Biochemist: This site mixes oily side chains with positively charged ones, so how does a binder cover the former without stranding the latter away from water? The target is cytochrome c oxidase assembly factor 5 from Mucoromycota, or possibly one domain of it.

The target sequence is: MPSSCKEIRQELIDCMLKSKCVLKGNTIKECFQSEHKDDVPEECHSIRKSFAECRRGMIDPRMRFRGNKTQ

The starting minibinder, 93 residues long, is: SYIREAREITRRYAAALERASSPGERERVLDAFGAELGALAERVRAISPALVRVVLNAALEVAKQIEDPRHREMMERVVRTLFLQHDLDQMNQ

Folding the sequences together gives this model.
Amino acid sequence: MPSSCKEIRQELIDCMLKSKCVLKGNTIKECFQSEHKDDVPEECHSIRKSFAECRRGMIDPRMRFRGNKTQ
Amino acid sequence: SYIREAREITRRYAAALERASSPGERERVLDAFGAELGALAERVRAISPALVRVVLNAALEVAKQIEDPRHREMMERVVRTLFLQHDLDQMNQ
């Protein structure tokens, strides 16, 4: 049950590989723009958010306590 | 050139995939393909991040020419994985 940022990144890649957006040949950057939002499963958007937060170092993947309260 | 190298790597591993006789051997071939093409992509990224997509697209074009649809899908998936990894690194998300 991996929870590292590298493993979250892999989960995002795995999710996006199945998306209509990527299968149509779009880049991942294009897929996260609003015009392609419906071609990307909601699960992928949730994983993307988790990955971005992990990269910022503000979130333990098992404990998402540190959000906006302590900035 | 890097484009020619990407094509040669892809052709070589496509041939190795054709020769593989078990699921385990196929998995090892695909892992090695991903590693070698990925290493090339990292070398190219150090020179020009924009060139990485060109190089990976050349590999994808070769993979699309594979006759066996199962092998074609397997090789395309490896190349698309590298595309997505590069895109995520570029976005710095």
């Amino acid at each position: 049950m991996p929870s590292s940022c590298k493993e979250i990144r892999q989960e995002l890649i795995d999710c996006m590989l199945k998306s209509k957006c990527v299968l149509k040949g779009n880049t991942i950057k294009e897929c996260f723009q609003s015009e392609h939002k419906d071609d990307v499963p909601e699960e992928c958007h949730s994983i993307r958010k988790s990955f971005a937060e992990c990269r910022r170092g503000m979130i333990d993947p098992r404990m998402r306590f540190r959000g906006n309260k302590t900035q | 050139s890097y484009i020619r190298e990407a094509r040669e790597i892809t052709r070589r591993y496509a041939a190795a995939l054709e020769r593989a006789s078990s699921p385990g051997e196929r998995e090892r071939v695909l892992d090695a393909f991903g590693a070698e093409l990925g290493a090339l992509a990292e070398r190219v990224r150090a020179i020009s991040p924009a060139l990485v997509r060109v190089v990976l697209n050349a590999a994808l074009e070769v993979a699309k020419q594979i006759e066996d649809p199962r092998h074609r899908e397997m090789m395309e998936r490896v190349v698309r994985t590298l595309f997505l990894q590069h895109d995520l690194d570029q976005m710095n998300q």

Structural biologist: It has to match both shape and polarity. Every structure and binding change we discuss is a computed prediction, not an experimental observation.

Biochemist: The starting binder is our working design. Will the target be bound less tightly after Q93I?

Structural biologist: No, about equally tightly, by prediction. The binder's terminal loop trades a polar glutamine for an oily isoleucine, but neither version docks convincingly, so Gln93 stays.

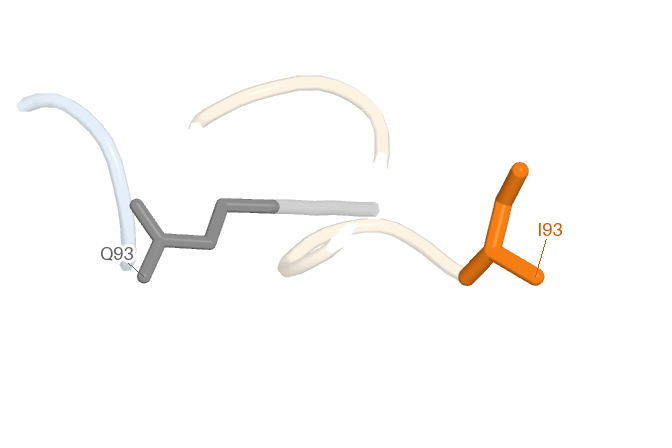
Q93I, with the old binder overlaid on the new pose, the old side chain gray and the new orange; target residues, otherwise blue, are too distant to appear. Dashes in these pictures mark polar contacts in a single prediction; only those that persist from model to model count as bonds in the text.

Biochemist: Do R77M, R80M and L88I together leave binding intact?

Structural biologist: No, they impair predicted binding. Helix 4 loses two positive charges and has a leucine reshaped. Without a reliable pose, I can't say which matters.

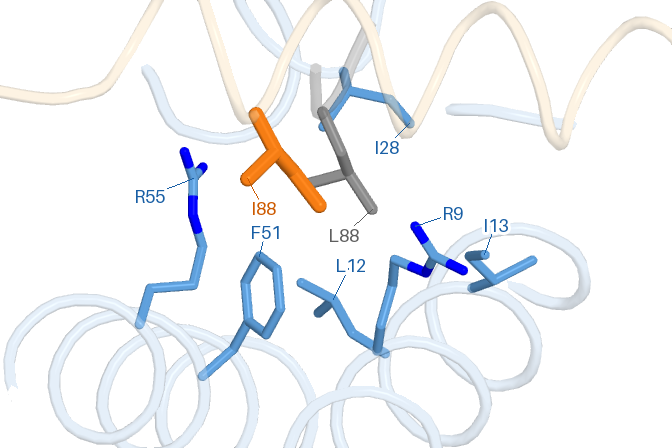
L88I, with target Arg9, Leu12, Ile13, Ile28, Phe51 and Arg55.

Biochemist: What is your verdict on R53T, L84I and Q85Y: a help, a hindrance, or neither?

Structural biologist: A predicted hindrance. Helix 3 loses a charge, while helix 4 gains an isoleucine and an aromatic ring. The placement remains uncertain, and their effects can't be separated.

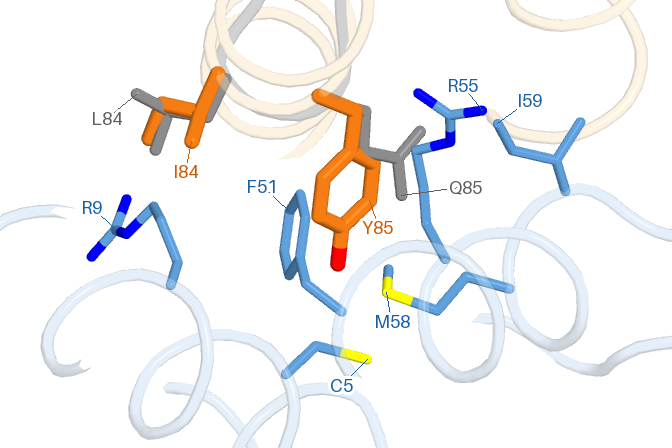
L84I and Q85Y near target Cys5, Arg9, Phe51 and Arg55, with the old binder overlaid on the new pose.

Biochemist: Is the variant with D89E, N92L and Q93D likely to gain or lose affinity?

Structural biologist: Likely to lose it. An acid on helix 4 lengthens, and the terminal loop acquires a leucine and another acid. No trustworthy contacts explain the loss.

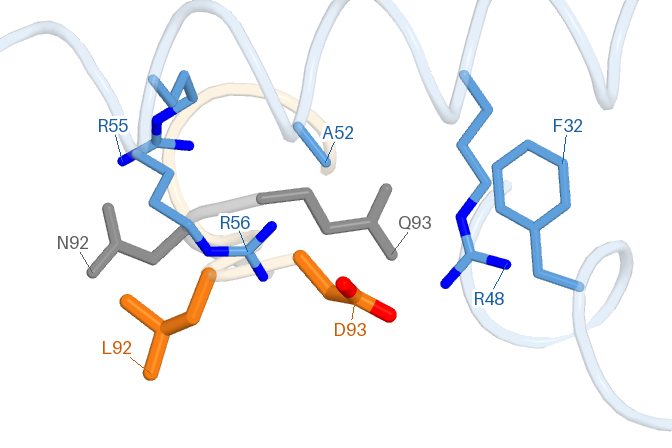
Q93D and N92L, with target Phe32, Arg48, Ala52, Arg55 and Arg56.

Biochemist: Will Q93T loosen the hold on the target?

Structural biologist: No, the modelled hold is much the same, and still poorly defined. Threonine, like isoleucine, offers no evident advantage at the chain's tip.

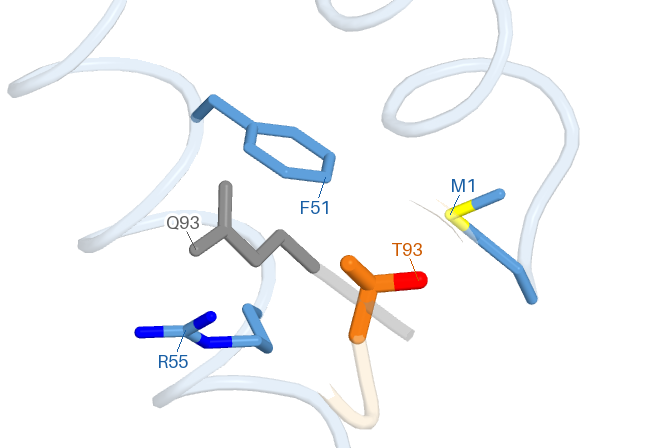
Q93T near target Met1, Phe51 and Arg55, with the old binder overlaid on the new pose.

Biochemist: Does L84P leave binding intact?

Structural biologist: No, it is expected to impair it. Proline lacks a backbone amide hydrogen and may disturb helix 4, though neither pose is dependable enough to tell.

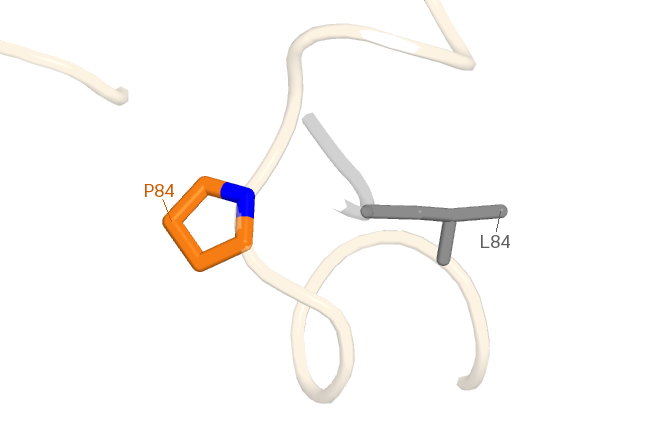
L84P, with the old binder overlaid on the new pose and no target residue in range.

Biochemist: Are R53L, L84I and N92D together a help or a hindrance?

Structural biologist: A hindrance, as computed. They remove a positive charge from helix 3, alter branching in helix 4 and add an acid to the loop. Docking stays unresolved, as does the cause.

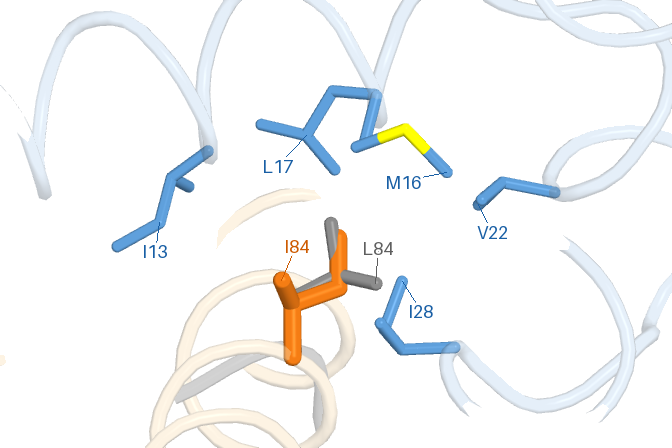
L84I, with target Ile13, Met16, Leu17, Val22 and Ile28.

Biochemist: Would you expect L84F to gain or lose affinity?

Structural biologist: I'd expect a loss. Phenylalanine keeps this helix 4 position hydrophobic, so shape may matter, but there is no credible pose to support that.

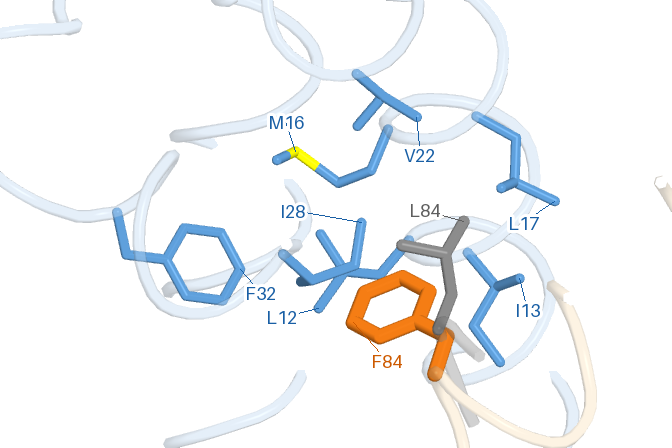
L84F, with target Leu12, Ile13, Met16, Leu17, Val22, Ile28 and Phe32.

Biochemist: Will the target be bound less tightly after L88D?

Structural biologist: Yes, less tightly in the prediction. Aspartate is charged and suits helices less well than leucine. Either could hurt helix 4, though both placements are uncertain.

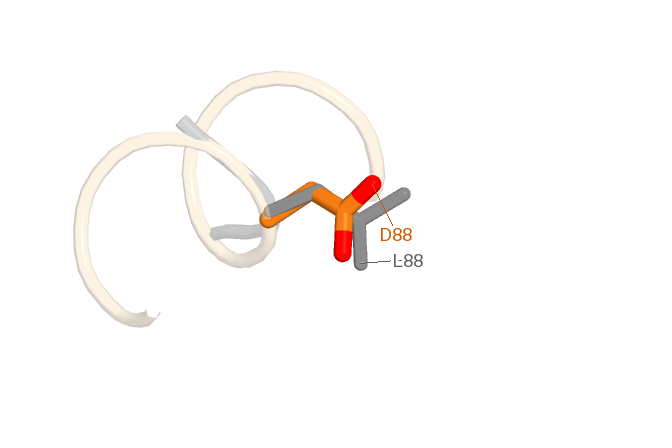
L88D, with the old binder overlaid on the new pose and no target residue nearby.

Biochemist: Does N92Y leave binding intact?

Structural biologist: Yes, and it improves predicted binding. A credible pose now emerges, in which the loop's Tyr92 lies against target Phe51 and Arg55 and hydrogen-bonds to Arg48, while its backbone bonds to Arg55. A ring with a polar tip plausibly suits this aromatic, basic patch better than the small asparagine. This becomes the working design.

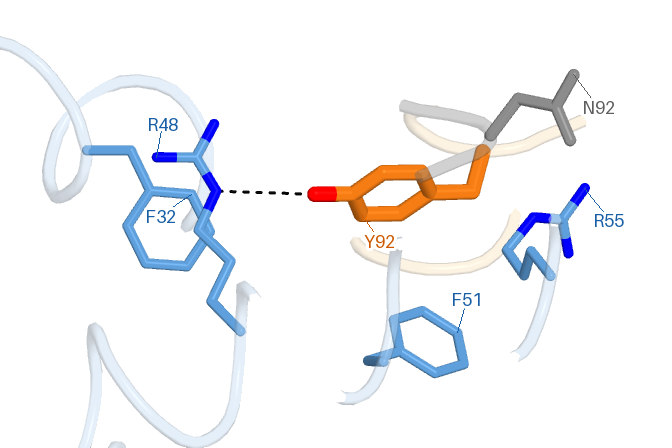
N92Y, with target Phe32, Arg48, Phe51 and Arg55.

Biochemist: And your verdict on Y92M?

Structural biologist: A predicted hindrance. Tyrosine's contacts with target Arg48, Phe51 and Arg55 give way to an uncertain pose. A flexible hydrophobic chain apparently can't replace the ring and hydroxyl.

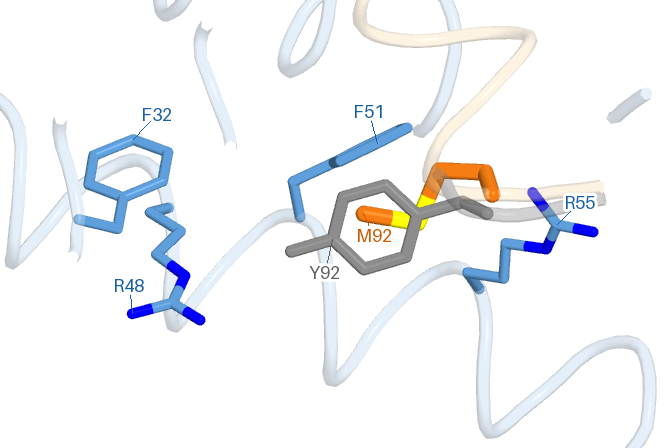
Y92M, with target Phe32, Arg48, Phe51 and Arg55.

Biochemist: Is L88G likely to gain or lose affinity?

Structural biologist: Likely to lose a great deal. Leu88 on helix 4 nestles among target Arg9, Leu12, Ile13 and Ile28, whereas the glycine variant can't be placed reliably. It probably empties that mostly oily patch and may loosen the helix.

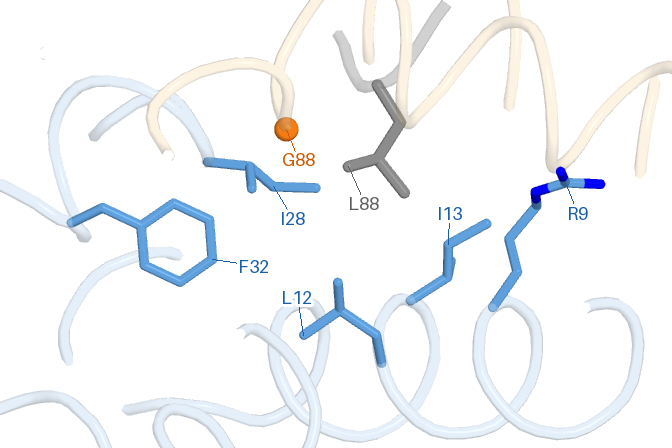
L88G, with target Arg9, Leu12, Ile13, Ile28 and Phe32.

Biochemist: Will the target be held less tightly after T81W?

Structural biologist: No, about equally tightly, as modelled. Thr81 on helix 4 grazes target Ile13 and Leu17. Tryptophan presses against both, and binder Gln85 gains side-chain and backbone hydrogen bonds to target Arg9. The added contacts bring no clear benefit, so Thr81 stays.

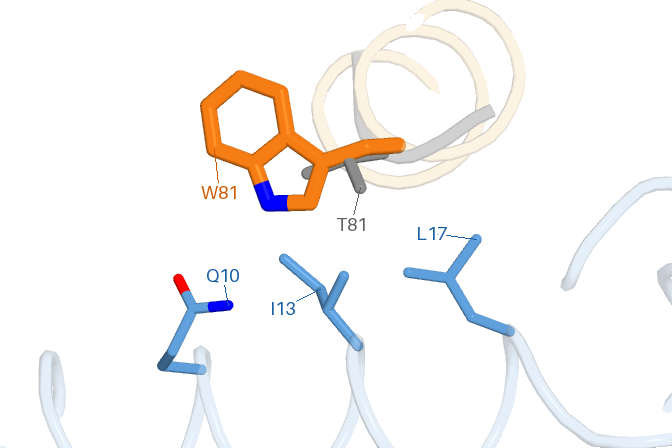
T81W, with target Gln10, Ile13 and Leu17.

Biochemist: Does Q85V leave binding intact?

Structural biologist: No, computed binding suffers. Both residues only brush target Arg9 and Ile13, so contacts don't explain it. Valine's branching may suit helix 4 poorly, or polarity may matter beside the arginine.

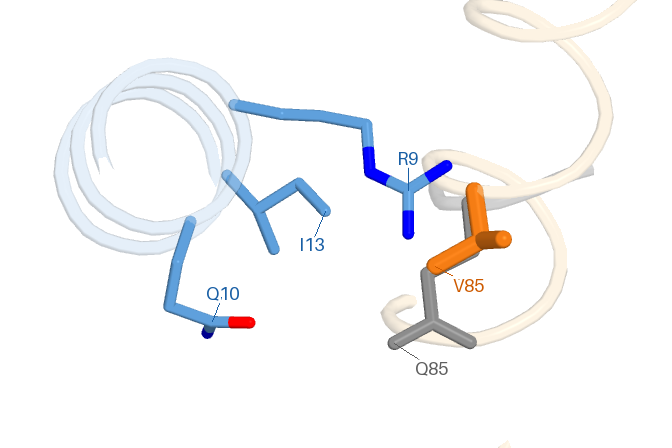
Q85V, with target Arg9, Gln10 and Ile13.

Biochemist: Is Q85N a help, a hindrance, or neither?

Structural biologist: A predicted help, and it joins the working design. Where glutamine skims target Arg9 and Ile13, Asn85 hydrogen-bonds to Arg9 through side chain and backbone. Binder Asp87 also settles against target Thr27. The shorter amide may fit better, although similar bonds accompany T81W without a gain.

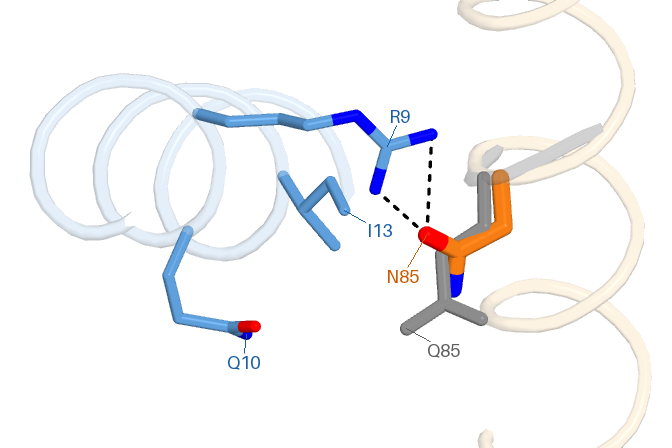
Q85N, with target Arg9, Gln10 and Ile13.

Biochemist: Assess the trial combining A35R, R77K and F83M: is affinity likely to rise or fall?

Structural biologist: Likely to rise greatly, and all three are carried forward. On helix 4, Lys77 rests against target Leu17, which arginine scarcely reaches, perhaps using its hydrocarbon stem. Positions 35, on helix 2, and 83, on helix 4, have no lasting target contact before or after. They might act through the fold, so no single substitution earns the credit.

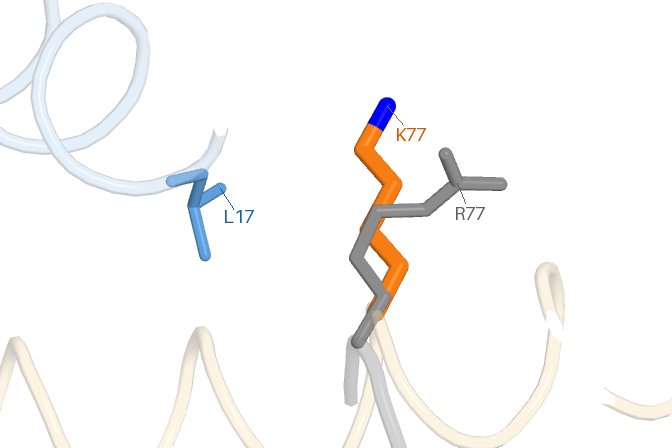
R77K, with target Leu17.

Biochemist: Will the target be bound less tightly after M91L?

Structural biologist: No, about as tightly, by prediction. Met91 on helix 4 meets target Ile28 and Lys29, while leucine meets Lys29 and Phe32. That looks like an even hydrophobic trade, and methionine stays.

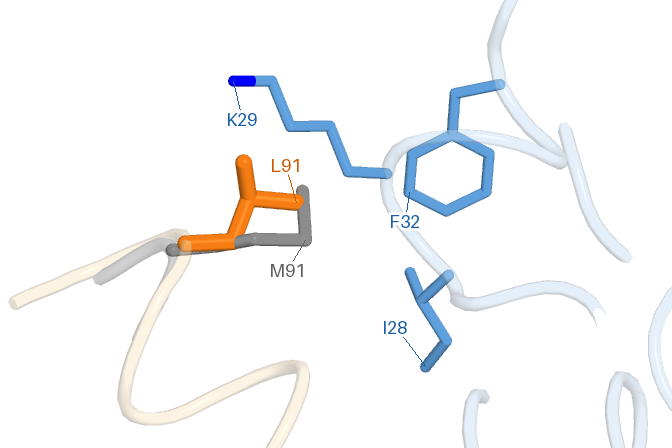
M91L, with target Ile28, Lys29 and Phe32.

Biochemist: Does R53M leave binding intact?

Structural biologist: No, it severely impairs modelled binding. Arg53 reaches from helix 3 to Thr27 in a target loop, and methionine keeps no steady contact. Arginine's length or charge may matter, though that lost contact hardly explains so large a drop.

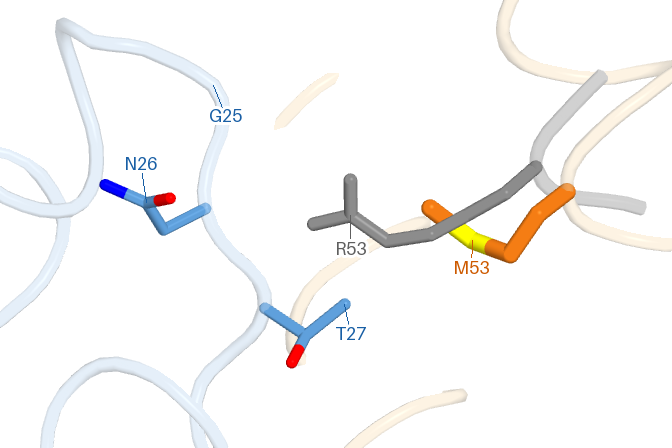
R53M, with target Gly25, Asn26 and Thr27.

Biochemist: What is your verdict on I3E?

Structural biologist: Neither help nor hindrance, really, in the prediction. Neither residue engages the target from helix 1, which may be why the charge is tolerated. Ile3 stays.

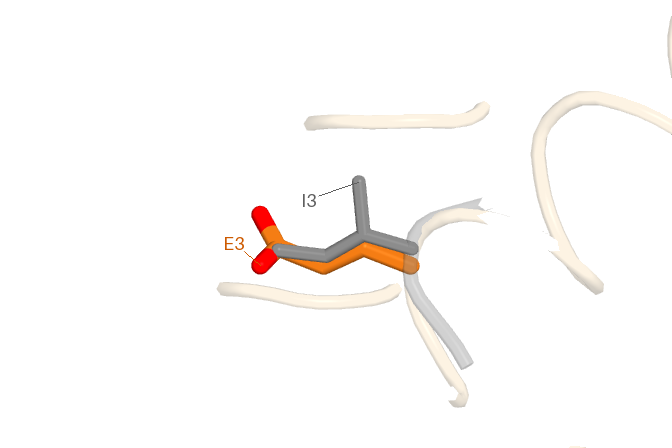
I3E, with no target residue close enough to draw.

Biochemist: Which design is best overall?

Structural biologist: The working design carrying A35R, R77K, F83M, Q85N and N92Y. It has a confidently modelled interface and is predicted to bind far better than the start.

Its sequence is: SYIREAREITRRYAAALERASSPGERERVLDAFGRELGALAERVRAISPALVRVVLNAALEVAKQIEDPRHREMMEKVVRTLMLNHDLDQMYQ

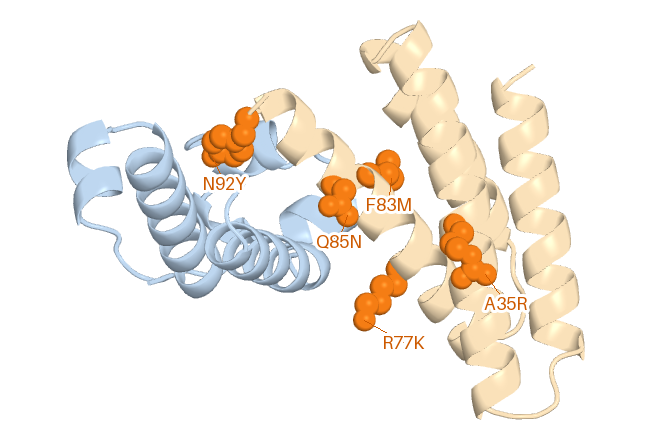
The final complex, with the target pale blue, the binder pale orange and side chains that differ from the start as orange spheres.

Biochemist: So what does this target want from a binder?

Structural biologist: The predictions favor a helix with leucines at the centre of its binding face. Binder Leu84 covers target Ile13, Met16, Leu17, Val22 and Ile28, with Leu88 alongside and either methionine or leucine at 91. Just beyond the helix, they favor tyrosine at 92 against target Phe51 and Arg55, although its bond to Arg48 is absent from the final model.

Around that centre, they favor polar partners. Binder Asn85 hydrogen-bonds to target Arg9, binder Asp89 forms a salt bridge with that arginine, and binder Asp87 bonds to the backbone of target Ile28. Long basic side chains line the edge, with binder Arg53, Lys77 and Arg80 against target Thr27, Leu17 and Leu23 respectively, though of these only Arg53 is tested alone.

The predictions argue against proline or phenylalanine at 84, valine at 85, glycine or aspartate at 88, and methionine at 53 or 92. Extra bulk at 81 brings no clear gain, so a well-matched side chain appears to count for more than simply adding contact.